Substitutions in a minibinder designed against an Acinetobacter phage tail protein

The surface covered by the binder lay toward the C-terminal end of a phage tail protein from Acinetobacter. It comprised short stretches of strand, a helical turn and neighbouring loops, and mixed charged side chains with hydrophobic ones. All structures and binding effects described here came from computation, and none was measured.

Target sequence (possibly one domain of the protein): MAIQTINIGNNANDGAGDPARSAFNKINQNFTNNNHAASRLVGTAAGNVMEVGAFGVGKSILLGSQKLSTLRGNGNAFYWQNNGSSISSAGDYPDDNSQAIINLDLNDSTDACAQLSITHNSDFYVRSVNWNVNTFQPWRKILSSKNTTVDANGFIKSASPVVKLFADKIEPNDEAAEQNITFEKLDVGHYLLKGTSGFATEGWYIETPKDANGNILFAVIYQQLENKDIEIKTFKKKFDVESASIIADLDNPVDISTGRWIDIRLQEIPKPVPEMPVVTENDPE

Starting binder, 67 residues: SEEEAEDAAFFMAFLRAYGIDPDGELARQIAAGEADPVYDEDGVLTNAEYLQNYQDAMAEFRERRRQ

The starting design had no confidently modelled position on the target. Each mutant was made from and compared with the parent sequence, meaning the best design up to that point. Substitutions always refer to the binder.

Mutant 1. A17->Y + R64->Y was less likely to bind than the starting design, by the model. The substitutions put large aromatic side chains into helix 1 and helix 3. Neither design settled reliably on the target, so no contact could explain the difference, and the parent sequence was kept.

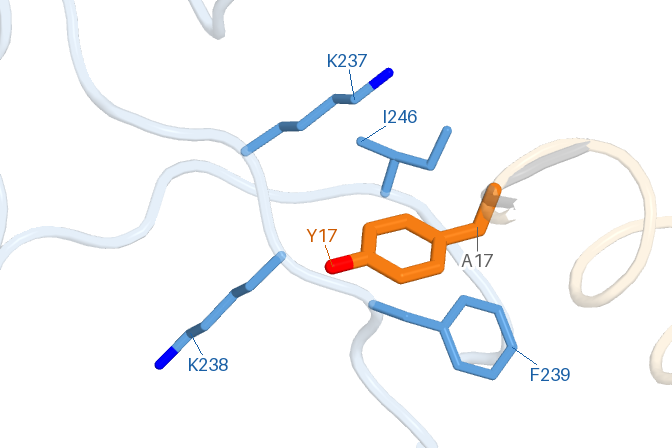
A17->Y near target K237, K238, F239 and I246, with the old binder laid onto the new pose; in the close-ups the old side chain is gray, the new one orange and target residues blue. Dashes in these pictures mark polar contacts in a single prediction; the discussion ignores those that don't recur across predictions.

Mutant 2. D40->S + L45->M was expected to enhance affinity greatly, and it became the parent sequence. The binder now took up a well-defined position. Both substitutions lay in a loop, where M45 rested against target K237 and S40 made no persistent target contact. Flexible methionine can follow the hydrocarbon stem of a lysine more closely than branched leucine, which may have helped, although this pair did not separate the two effects.

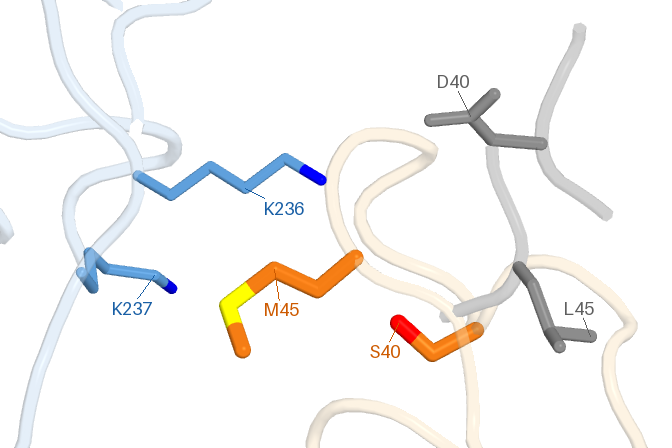
L45->M + D40->S with target K236 and K237, the old binder laid onto the new pose.

Mutant 3. A17->D + Y18->V was predicted to be severely damaging and was discarded. In helix 1 of the parent, A17 lay against target F239 and I246. Y18 covered target K237, K238, F239 and I246 and hydrogen-bonded to the backbone of K237 and F239. The mutant had no reliable placement, plausibly because aspartate brought a charge to a hydrophobic patch, valine was too short to replace the ring, or both.

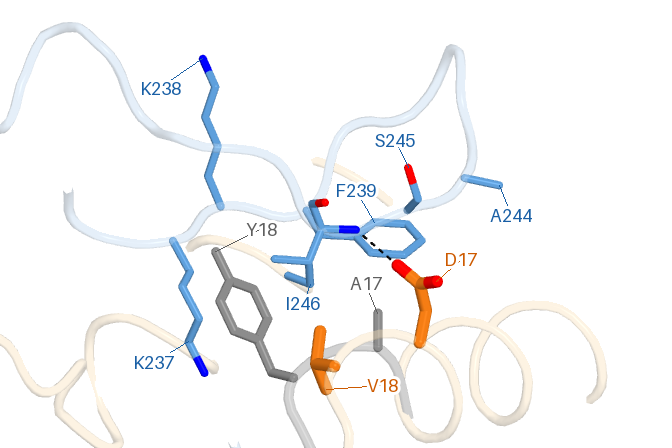
Y18->V + A17->D beside target K237, K238, F239, A244, S245 and I246.

Mutant 4. With G19->F + E60->M, the modelled interaction became much weaker, and the parent was retained. G19, in the loop after helix 1, had grazed target N215, while E60 in helix 3 had leaned on target V241. The mutant could not be positioned with confidence. Glycine permits turns that other residues adopt poorly, so phenylalanine may have strained the loop, but a cost from replacing E60 could not be excluded.

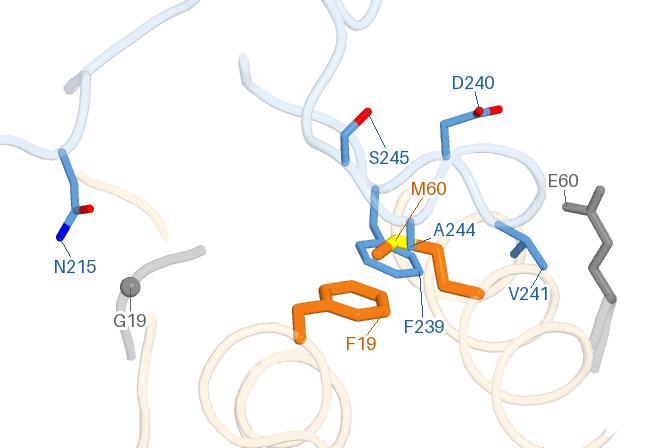
G19->F + E60->M laid onto the earlier design's pose, with target N215, F239, D240, V241, A244 and S245.

Mutant 5. E49->K + E60->Q made binding far less likely, by the model, and was rejected. E49 in helix 3 had formed a salt bridge with target K236, and E60 had contacted target V241. No dependable pose remained. Lysine at 49 would face another positive charge, a likely penalty, while glutamine at 60 kept the approximate shape of glutamate but removed a further negative charge.

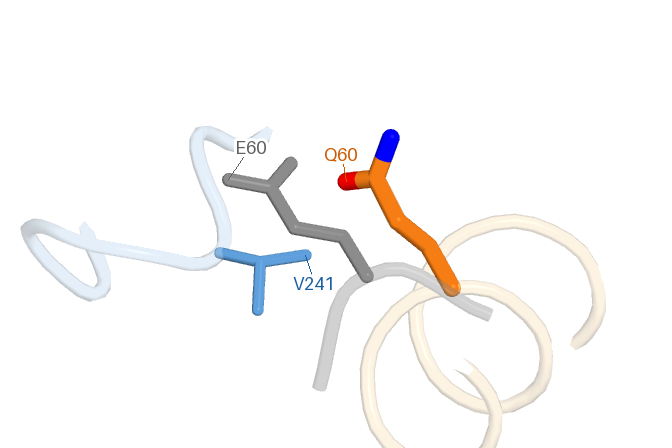
E60->Q next to target V241.

Mutant 6. Y18->W + M45->Y was expected to reduce affinity sharply, so the parent stood. W18 still covered target K237, K238, F239 and I246, though without the tyrosine's backbone hydrogen bonds. Y45 lay against target K236 and K237 and hydrogen-bonded to the K237 backbone. Elsewhere, binder D42 lost its salt bridge to target K237. The larger rings may have disturbed the fit around that lysine, but the contacts did not clearly account for so large a drop.

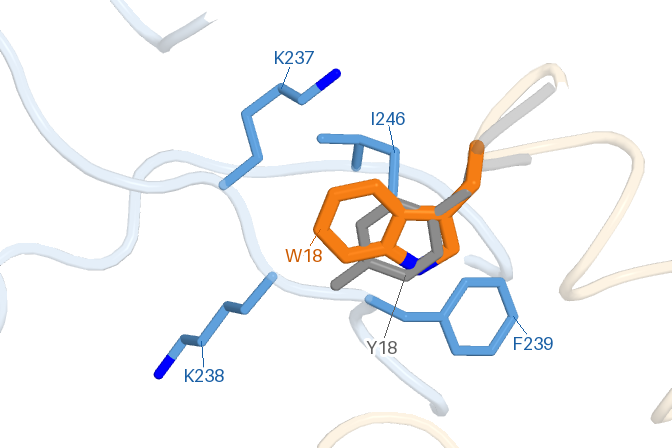
Y18->W with target K237, K238, F239 and I246.

Mutant 7. A13->V + A57->S was predicted to be advantageous and was carried forward. In helix 1, A13 had only brushed target F239, whereas V13 packed against it. In helix 3, S57 remained as marginal to target F239 and V241 as alanine had been. Binder M45 also gained contact with target K236, and binder N53 with target K238. Fuller hydrophobic coverage of F239 was a plausible cause, although valine was not tested alone.

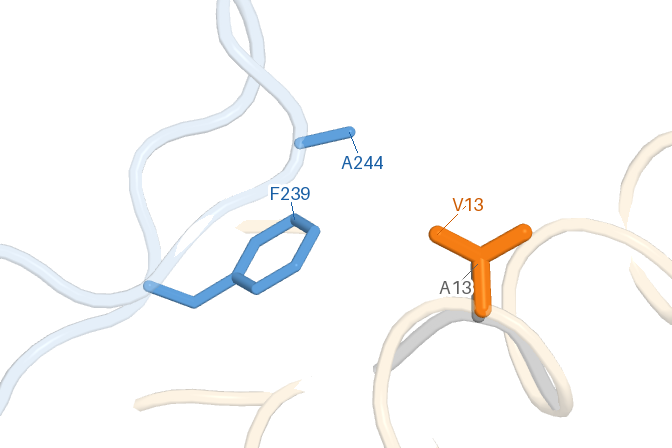
A13->V beside target F239 and A244.

Mutant 8. A17->T + M45->W left the modelled interaction far weaker and was not kept. A17 had fitted against target F239 and I246, and M45 along target K236 and K237, but the mutant's placement was uncertain. Threonine is branched and less suited to a helix than alanine, and tryptophan is much bulkier and stiffer than methionine. Either could have spoiled a close fit.

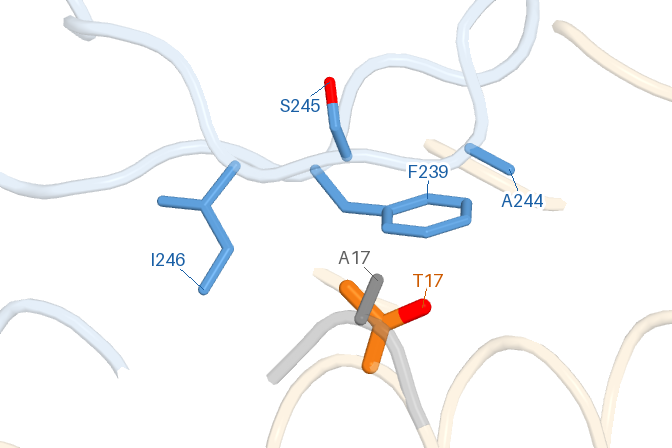
A17->T among target F239, A244, S245 and I246.

Mutant 9. For D42->H + R64->A, the model made binding much less likely, and the parent was unchanged. Loop residue D42 had paired with the charge of target K237, while R64 in helix 3 had only skimmed target V241 and E242. The binder no longer docked convincingly. Histidine cannot supply a negative charge, so loss of the salt bridge seemed the more direct explanation, though R64 may also have mattered.

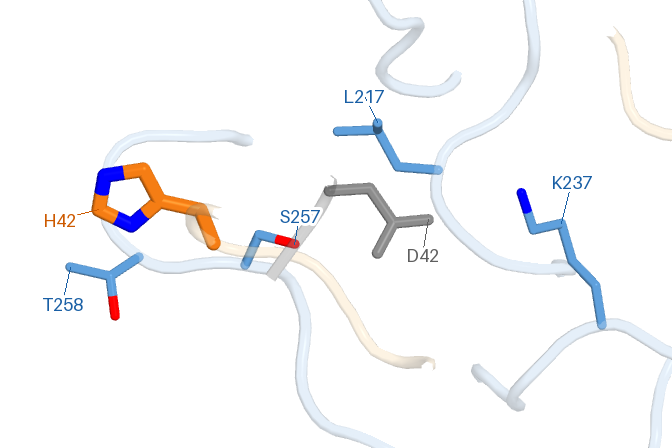
D42->H laid onto the earlier design's pose, with target L217, K237, S257 and T258.

Mutant 10. D42->W + F61->I was predicted to be highly damaging and was dropped. The D42 salt bridge to target K237 was again removed, this time together with a helix 3 ring that had lightly touched target V241. No reliable complex emerged. The similar results for histidine and tryptophan suggested that position 42 favored an acid, with the caveat that each came with a second substitution.

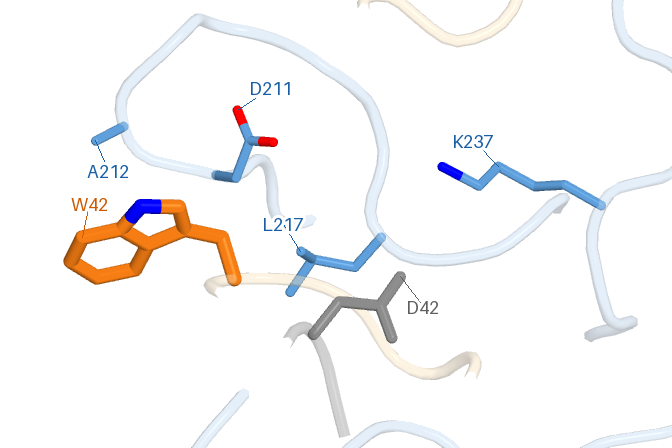
D42->W near target D211, A212, L217 and K237.

Mutant 11. A large reduction in affinity was expected for A17->G + M45->F, which was set aside. The pose became uncertain. Glycine removed the methyl group that had met target F239 and I246, and it also tends to loosen helices. Phenylalanine replaced the pliable chain lying along target K236 and K237 with a rigid ring, as tyrosine and tryptophan had done in earlier mutants.

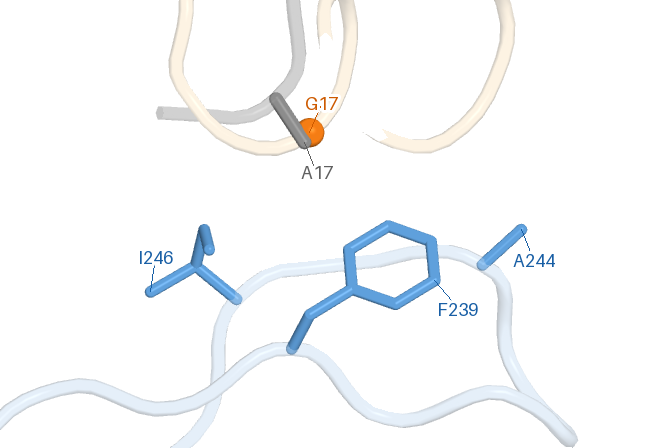
A17->G with target F239, A244 and I246.

Mutant 12. The modelled interaction weakened greatly with A17->K + E49->P, and the parent was kept. No trustworthy pose was obtained. A long, charged lysine probably fitted poorly where alanine had met target F239 and I246. Proline removed the acid that had paired with target K236 and could also have distorted helix 3.

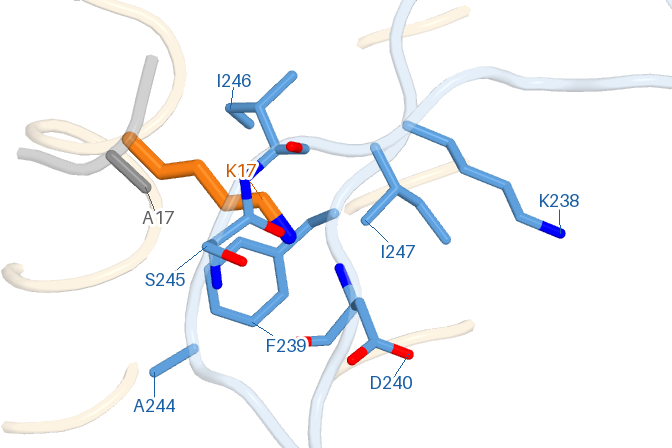
A17->K laid onto the earlier design's pose, with target K238, F239, D240, A244, S245, I246 and I247.

Mutant 13. V13->Q + E49->L was far less likely to bind, by the model, and was not pursued. The mutant lacked a settled position. Glutamine put a polar group where valine had packed against target F239, and leucine could not form the salt bridge to target K236. Because leucine suits helices, the result hinted that the charge of E49 mattered, although Q13 could have been responsible.

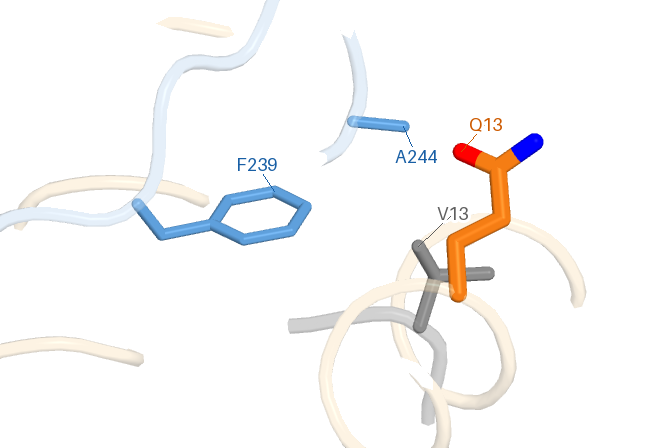
V13->Q beside target F239 and A244.

Mutant 14. G19->A + N53->I was predicted to be very damaging, leaving the parent in place. By this stage the backbone of G19 hydrogen-bonded to target N215. N53 in helix 3 lay against target K238 and hydrogen-bonded to the F239 backbone. The mutant could not be placed reliably. An isoleucine side chain cannot satisfy that backbone group, and even a methyl at 19 may have disfavored the turn.

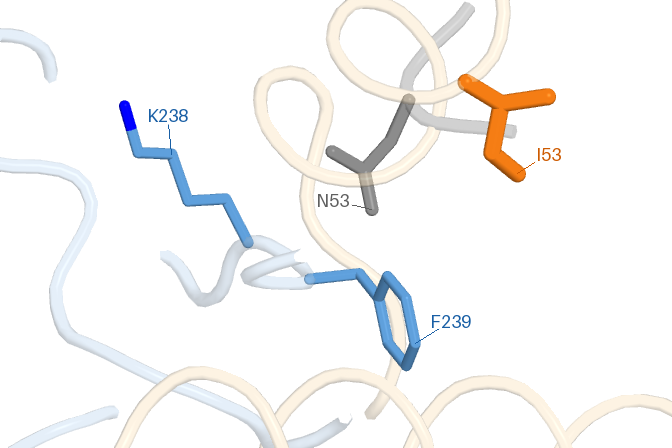
N53->I laid onto the earlier design's pose, with target K238 and F239.

Mutant 15. Y18->F + Y39->A was expected to enhance affinity and became the parent sequence. F18 kept the packing against target K237, K238, F239 and I246 but gave up the hydrogen bond to the F239 backbone. Binder N53 gained a hydrogen bond to the target K237 backbone, perhaps compensating. Loop position 39 had no lasting target contact before or after. Neither substitution could be credited alone, but the hydroxyl at 18 was evidently dispensable, so ring size probably mattered more in mutant 6 than the lost hydrogen bonds.

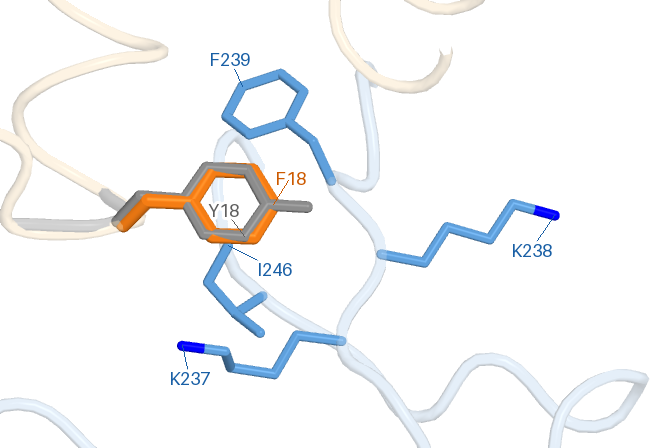
Y18->F with target K237, K238, F239 and I246.

Mutant 16. E2->D + S40->D was predicted to be tolerated, with essentially no change, and the parent was retained. Neither position, in helix 1 or the loop, contacted the target consistently. Binder D42 traded its salt bridge with target K237 for one with R260, and gained packing against target L217 and a backbone hydrogen bond to target S257. Binder V44 lost contact with target V254. These changes apparently balanced. Since restoring D40 had no evident cost here, M45 was the likelier source of the gain in mutant 2.

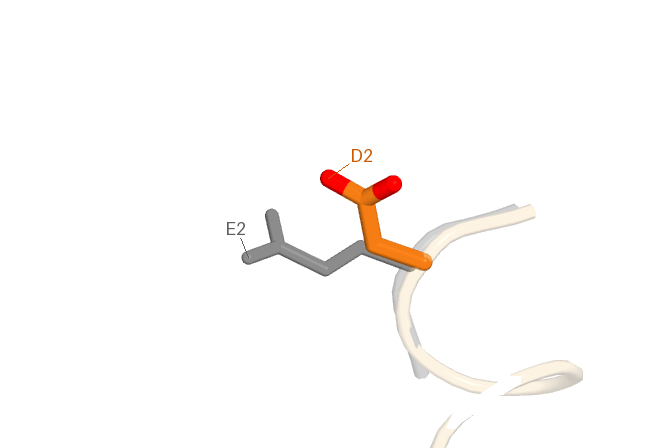
E2->D, with no target residue close enough to be drawn.

The best design overall was mutant 15, which carried A13->V + Y18->F + Y39->A + D40->S + L45->M + A57->S. It had a confidently modelled interface and was far more likely to bind than the starting design, by the model.

Final sequence: SEEEAEDAAFFMVFLRAFGIDPDGELARQIAAGEADPVASEDGVMTNAEYLQNYQDSMAEFRERRRQ

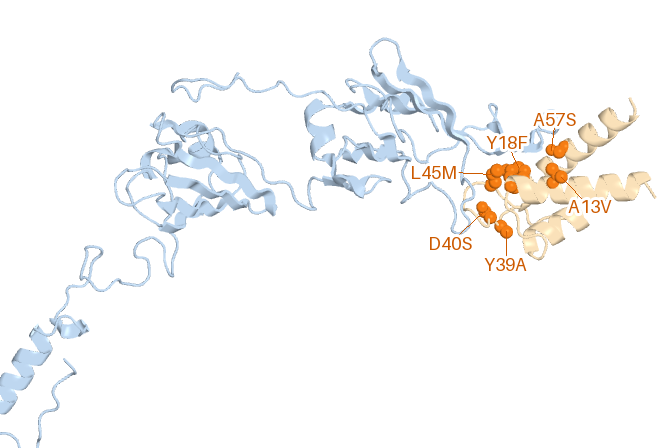
The final complex, with the target pale blue, the binder pale orange and side chains that differ from the start as orange spheres.

The predictions favored a hydrophobic face of helix 1 around target F239, formed by binder F10, V13, F14, A17 and F18, with A17 and F18 also reaching target I246. They favored valine at 13, alanine at 17, a six-membered ring at 18 and glycine at 19, whose backbone bonded to target N215. At the edges, binder V44 covered target L217, F218 and V254, and binder F10 and E60 met target V241.

Around target K236 and K237, the predictions favored acids at binder positions 49 and 42 for the charges and a flexible methionine at 45 for the hydrocarbon stems. Binder Y50 hydrogen-bonded to target K237, and the amide of binder N53 to the backbone of K237 and F239.

The model disfavored mutants that put polar or charged groups against target F239, placed aromatic rings at binder position 45, shrank or enlarged the ring at 18, or replaced A17, G19, D42, E49, N53 or E60. Because every mutant carried paired substitutions, these preferences were inferences, best supported where several replacements at one position agreed.